The target is a BolA family transcriptional regulator from Pleurocapsales.

Target sequence: MISPEQVQTMIQERLSNAEVKVVGDGQHFEAIIISPDFVGKTRVKQHQIVYGALQSELASETIHALSLKTYTPEAWQANGQTV

Starting nanobody, numbered sequentially along the chain: EVQLVESGGGLVQPGGSLRLSCAASGRTDNIFLTAWYRQAPGKGRELVAGITNDGSTNYADSVKGRFTISRDNAKNTLYLQMNSLRPEDTAVYYCVAFSLVTGPDMPDKSDVKMYWGQGTLVTVSS

Predicted structure:
């Protein structure tokens, strides 16, 4: 059973400019990814970049279920100030 | 929703070739990875080959050099060219699409949904 920390490490290693937080129970994971590389990209493109980086783990079902939220650093700061 | 229809399976002699096709329809704009899986009788499903929407490919070691995955974006069709077929390649072959979907309660959040075709039987036998 893969851990949230292992998923976080995989994403961080493959998206080197990203800040990553992963929570989950070993079967269902939720990730928040913050990266300057998302600037100028649609949410769909941002999510496709992340899922594409994990294609091997998704195809092998090492990662069973993974939900994403993505932010630019500016959008993340605004999100925290709104809360 | 994504609908996948495989074709091209059949009976072939060892050393022969087949080309599998998979036509995708529906909400195909969110697909980021397509793949072929196979399942031999009494065994689990295994990945055969995958291709991302930017064209990166991945192959199982058992098929490297013999099978080629490709995609025609204009026709929304995934292909698997299978050459130098062996009896151990006998299996039901499934087309699979990995699609990005939005959660109903949080539209800025996405998940992955796998869509499976019905499968096409490939039999390699004398």

All structures and binding outcomes below are predicted by computation, not measured.

## F32L/M106I

In the starting binder, F32 of CDR1 rests against target Y51 and L58, while M106 of CDR3 grazes target K69. F32L/M106I is predicted to leave the binder holding the target less tightly. The mutant cannot be placed on the target reliably. Loss of aromatic packing at position 32 is a plausible cause, but the two mutations are not separated.

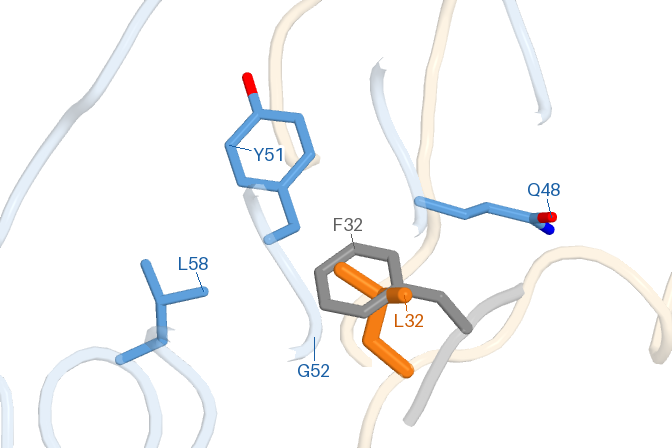
F32L near target Q48, Y51 and L58, with the old side chain gray, the new one orange and target residues blue. Each close-up shows one of several predicted models, with close polar atoms joined by dashes; the text goes by what most predictions agree on, which may be fewer bonds.

## L100R/K109N

In CDR3, L100 packs against target H47 and Y51, and K109 forms a salt bridge with target E30 while touching S67 and K69. The modelled interaction suffers with L100R/K109N, and no dependable binding geometry emerges. Placing a charge against aromatic rings could be responsible, as could removing the salt bridge.

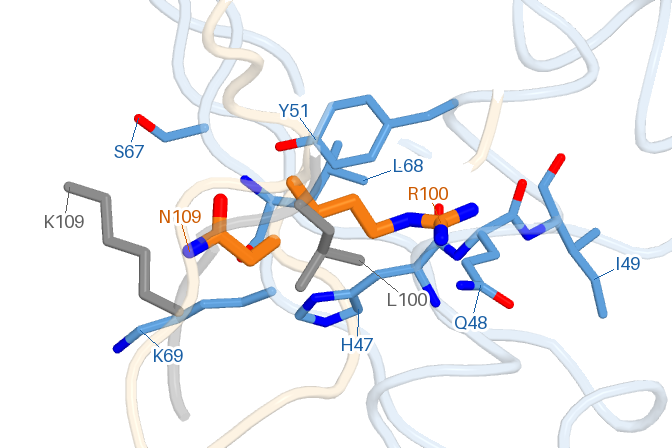
L100R/K109N laid onto the parent's pose, near target H47, Y51, S67 and K69.

## V112I

Binder V112, in CDR3, contacts target Y51. In the prediction, the V112I mutant looks like a wash. Isoleucine keeps that contact and also reaches target L58, so an extra methyl group seems to fit without adding much. The starting design remains the parent sequence.

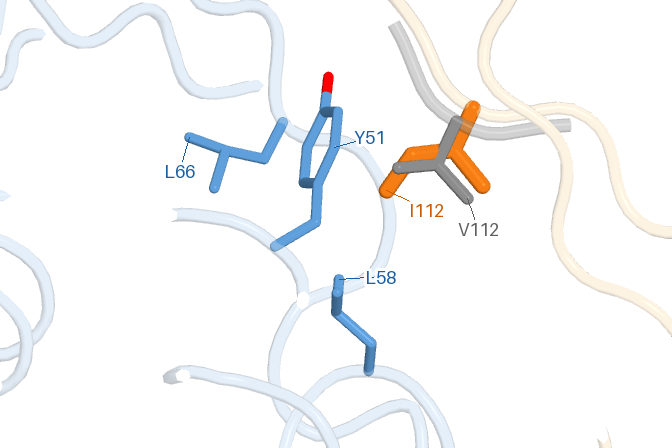
V112I beside target Y51, L58 and L66.

## L100V

Here L100V is examined, shortening the side chain that lies against target H47 and Y51. Predicted binding is enhanced. Valine retains both contacts and adds target Q48, which also gains hydrogen bonds to the backbone of binder N30 and I31. The smaller hydrophobic residue may let CDR1 settle closer to this helix. L100V enters the parent sequence.

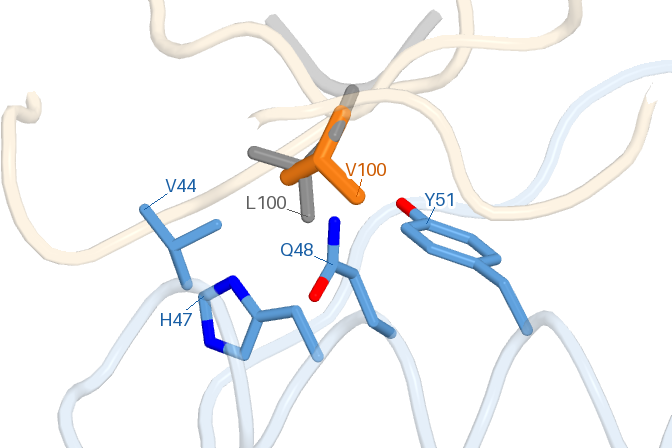
L100V among target V44, H47, Q48 and Y51.

## M114K

M114, in the binder's CDR3, makes no persistent contact with the target. M114K is expected to make the binder hold on more tightly. The lysine forms a salt bridge with E61 in a target loop, so the gain probably comes from giving an idle position a complementary charge. M114K is carried forward.

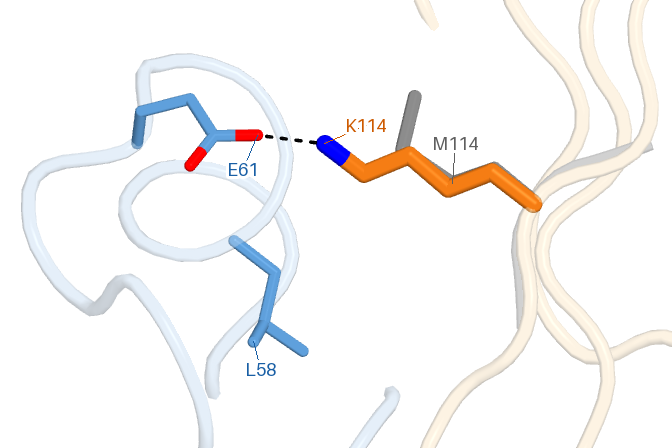
M114K near target L58 and E61.

## L33T

L33 in CDR1 leans on target Q55. The computed interaction is essentially unaffected by L33T. Threonine still touches Q55, and binder N58 gains a hydrogen bond to the same residue. This polar partner apparently accepts either side chain, and the parent sequence keeps leucine.

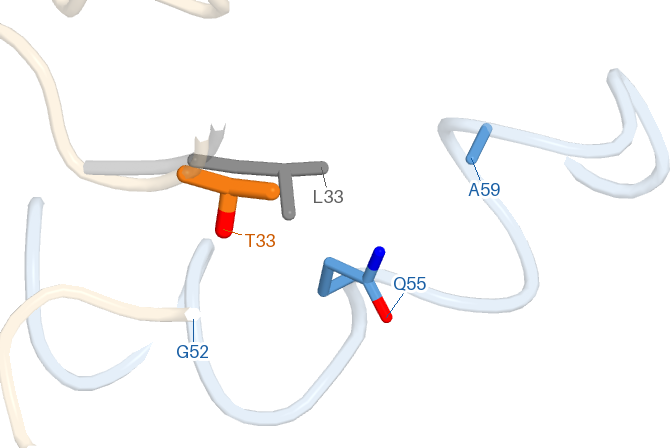
L33T beside target G52, Q55 and A59.

## F32D/V100W

Binder F32 and V100 share target Q48 and Y51, with F32 also touching L58 and V100 touching H47. As modelled, the F32D/V100W mutant looks like a large step backward. It has no well-defined placement on the target. Burying aspartate is generally costly, and tryptophan may crowd a site that suits valine, although their separate effects are unknown.

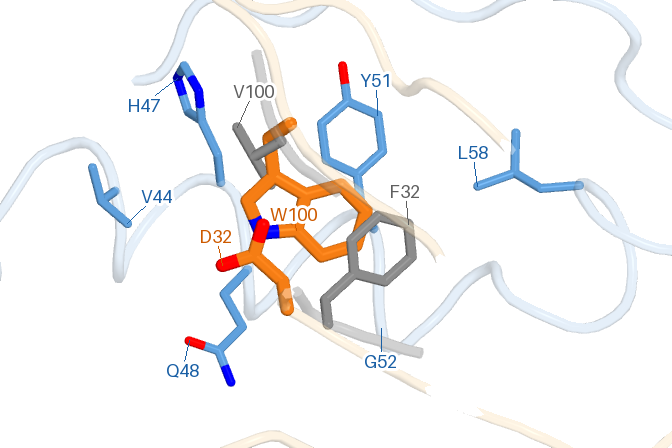
F32D/V100W with target H47, Q48, Y51 and L58.

## F32I/S56L

This mutant pairs F32I, at the contact with target Q48, Y51 and L58, with S56L, at a CDR2 serine that hydrogen-bonds to target Q55. Predicted binding is diminished. I32 no longer reaches L58, and L56 only brushes Q55. Target Q48 also loses its contacts with binder N30 and V100. Reduced packing and lost hydrogen bonds may both contribute.

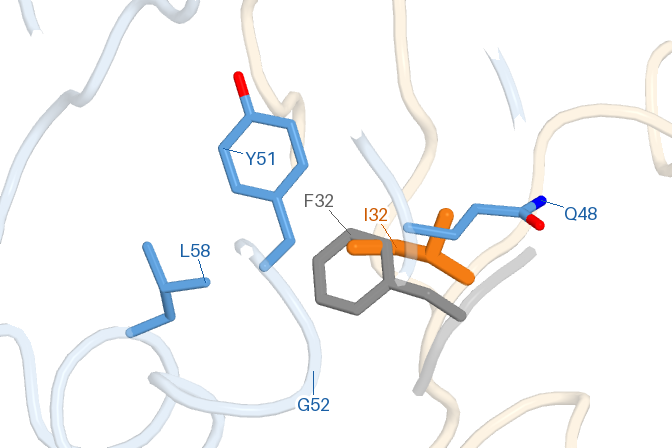
F32I near target Q48, Y51, G52 and L58.

## F32N

F32N alone replaces the binder ring that covers target Q48, Y51 and L58. It is predicted to leave the binder attached far less tightly, and no reliable complex is obtained. This single mutation isolates position 32 and suggests that a small polar amide cannot stand in for a broad hydrophobic surface against the target helix.

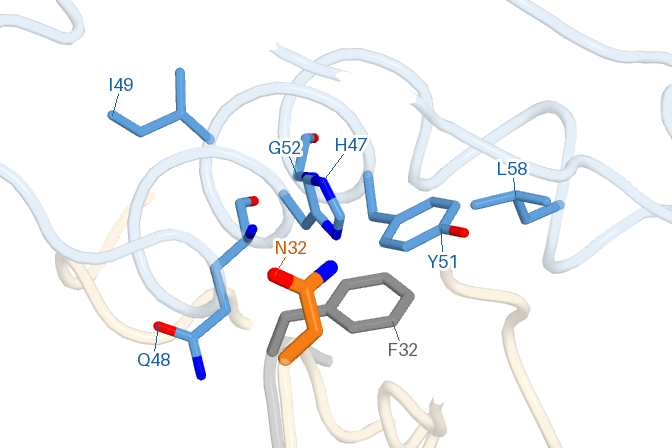
F32N with target H47, Q48, Y51 and L58.

## T102F/M106D

In the parent sequence, neither T102 nor M106 of CDR3 engages the target consistently. The modelled interaction benefits greatly from T102F/M106D. F102 packs against target R43, V44 and H47, and D106 forms a salt bridge with target K69. Binder D108 gains a salt bridge to R43, while binder D111 stops packing against target S67. Added nonpolar contact and charge pairing may both help, and both mutations are retained.

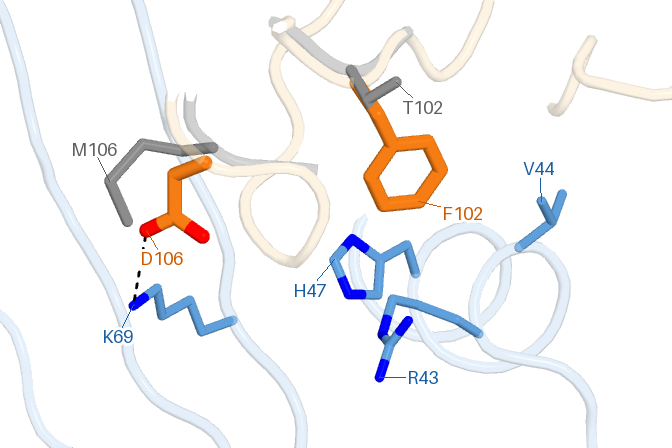
T102F/M106D beside target R43, V44, H47 and K69.

## V112M

Binder V112 still sits against target Y51. The V112M mutant looks like a step backward in predicted binding. Methionine touches target Y51 and L58, and the hydrogen bond from binder N58 to target S56 disappears. Isoleucine reached the same residues without penalty in an earlier parent, so the local contacts do not explain the decline.

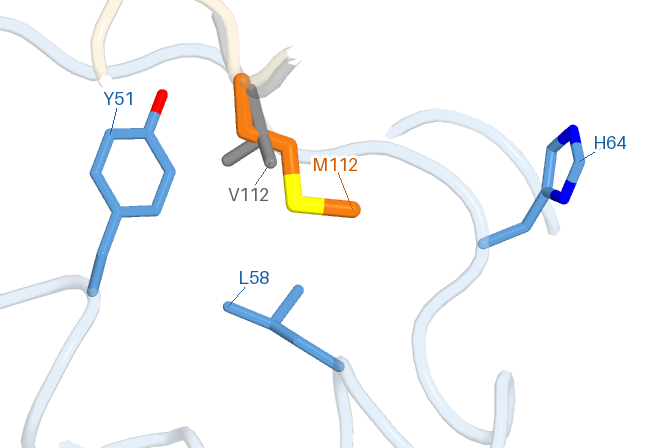
V112M near target Y51, L58 and H64.

## F102K

Here F102K is examined, replacing the binder ring that lies on target R43, V44 and H47. Computed binding is sharply diminished. Lysine makes no lasting contact, probably because it lacks the flat nonpolar face and brings positive charge toward R43. Since binder D106 is still present, the result shows that position 102 matters in its own right.

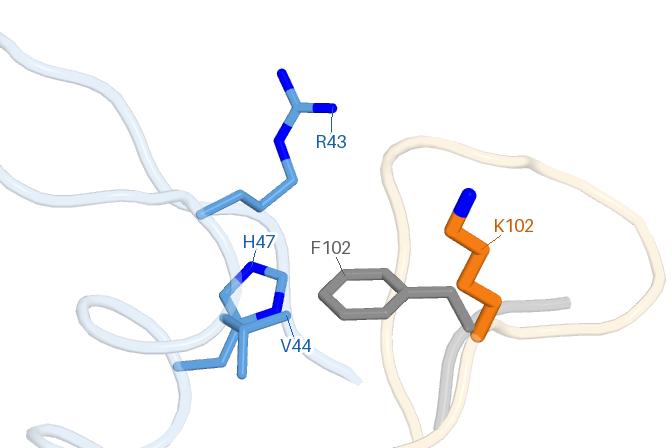
F102K beside target R43, V44 and H47.

## V100N/P107Q

Binder V100 contacts target H47, Q48 and Y51, whereas P107 only skims target R43. V100N/P107Q is expected to leave binding much weaker. N100 keeps Y51 and hydrogen-bonds to Q48 but loses H47, and Q107 remains marginal. Binder N53 gains a hydrogen bond to Q48, while binder I31 and S56 lose theirs to the target. The new polar contacts apparently do not compensate for lost packing, though removing proline could also loosen CDR3.

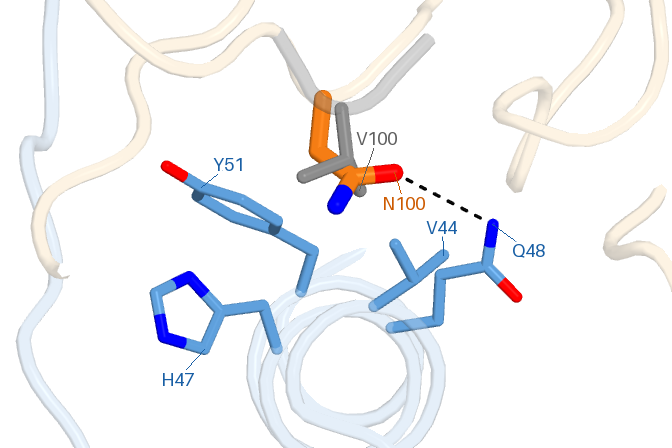
V100N among target V44, H47, Q48 and Y51.

## F32L/D108T

Binder F32 spans target Q48, Y51 and L58, and binder D108 pairs with target R43. The predicted interaction suffers severely with F32L/D108T. Leucine retains only Y51, and threonine touches R43 without a salt bridge. The backbone of binder D29, N30 and I31 releases Q48, although binder D111 gains contacts with target Y51 and S67. Poorer seating of CDR1 and the missing charge pair are both plausible causes.

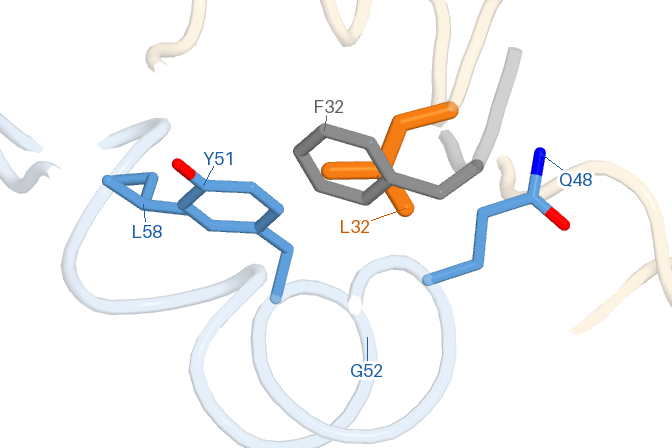
F32L with target Q48, Y51, G52 and L58.

## S56N

Binder S56 hydrogen-bonds to target Q55. The S56N mutant looks neutral in the model. Asparagine bonds to Q55 through its backbone, which may make up for the serine contact. The parent sequence is unchanged.

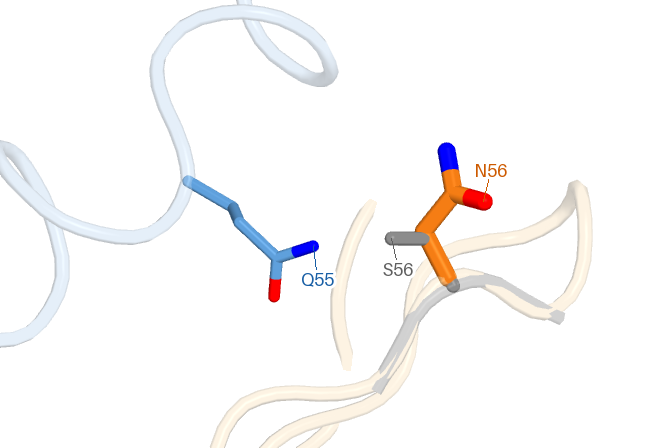
S56N beside target Q55.

## F32Q/D108R

F32Q/D108R alters both the binder's packing against target Q48, Y51 and L58 and its salt bridge with target R43. Predicted binding is greatly reduced. Q32 touches Q48 and Y51 and bonds to the Q48 backbone, but misses L58. R108 hydrogen-bonds to target Y71 yet lies near the positive target K69. Binder D29, N30 and S56 lose hydrogen bonds, while binder T52 gains one to target Q55. Charge repulsion and reduced hydrophobic contact may act together.

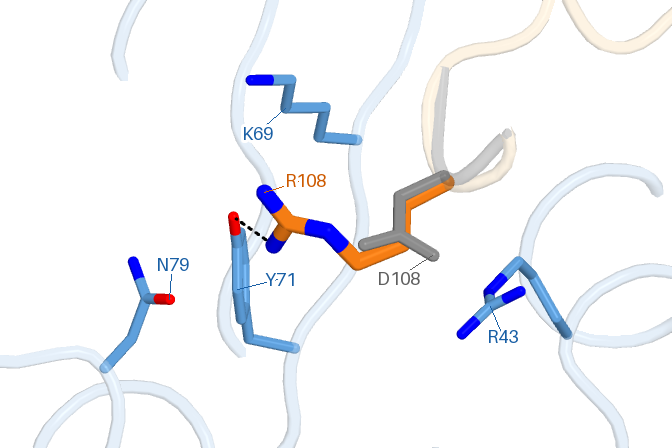
D108R near target R43, K69 and Y71.

## V112D/K114R

Binder V112 touches target Y51, and binder K114 pairs with target E61. V112D/K114R is predicted to loosen binding. D112 stays against Y51 and adds hydrogen bonds to it and to the backbone of target L66. R114 bonds to the backbone of target L58 and H64 instead of pairing with E61. Binder D111 gains a hydrogen bond, but binder S56 and N58 lose theirs. The lost salt bridge or a partly buried aspartate could outweigh the additions.

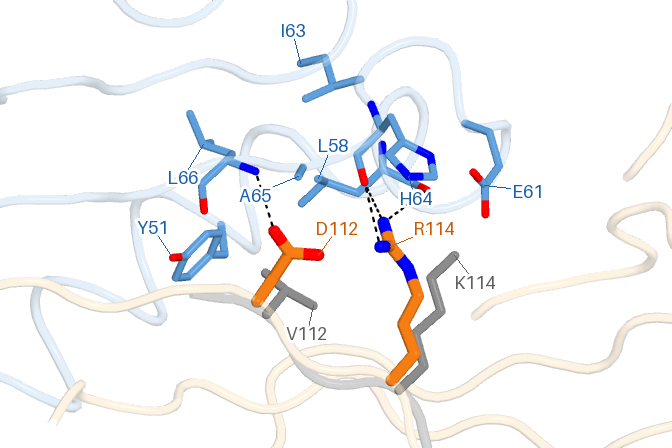
V112D/K114R with target Y51, L58, E61, H64 and L66.

## F98S

F98, in the binder's CDR3, rests on target A59. The computed interaction suffers with F98S. Serine has no stable contact with the target and is probably too short to fill the space left by the ring. The parent sequence keeps F98.

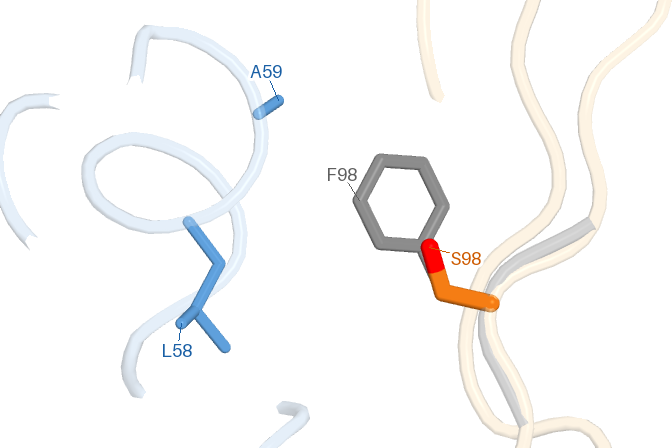
F98S near target L58 and A59.

## What the predictions favor

The best design overall carries L100V/T102F/M106D/M114K. It is predicted to bind far better than the starting nanobody, and its interface is modelled with confidence.

Final sequence: EVQLVESGGGLVQPGGSLRLSCAASGRTDNIFLTAWYRQAPGKGRELVAGITNDGSTNYADSVKGRFTISRDNAKNTLYLQMNSLRPEDTAVYYCVAFSVVFGPDDPDKSDVKKYWGQGTLVTVSS

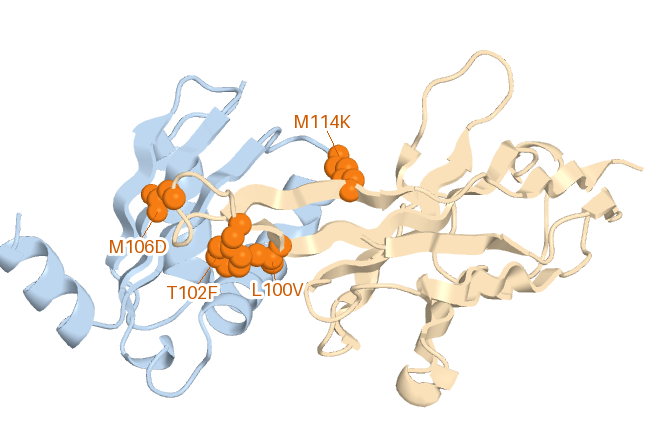
The final complex, with the target pale blue, the binder pale orange and side chains that differ from the start as orange spheres.

The predictions favor hydrophobic coverage of the target's helical surface from R43 to A59. Phenylalanine is preferred at binder positions 32 and 102, where single polar replacements are very costly, and also helps at 98. Compact valine suits position 100, and valine or isoleucine suits 112. Around this core, the backbone of binder residues 29 to 31 bonds to target Q48, and binder S110, which is never varied, bonds to target H47, Y51 and L68.

Complementary charges border this surface: binder D106, D108, K109 and K114 pair with target K69, R43, E30 and E61, respectively, although only K114 is supported by a single mutation. Binder position 33 tolerates threonine, and 56 tolerates asparagine. The predictions disfavor smaller or polar replacements for the three phenylalanines, and methionine at 112. On the less direct evidence of double mutants, they also disfavor bulky or polar residues at 100 and mutations that break the salt bridges, even when new hydrogen bonds form in their place.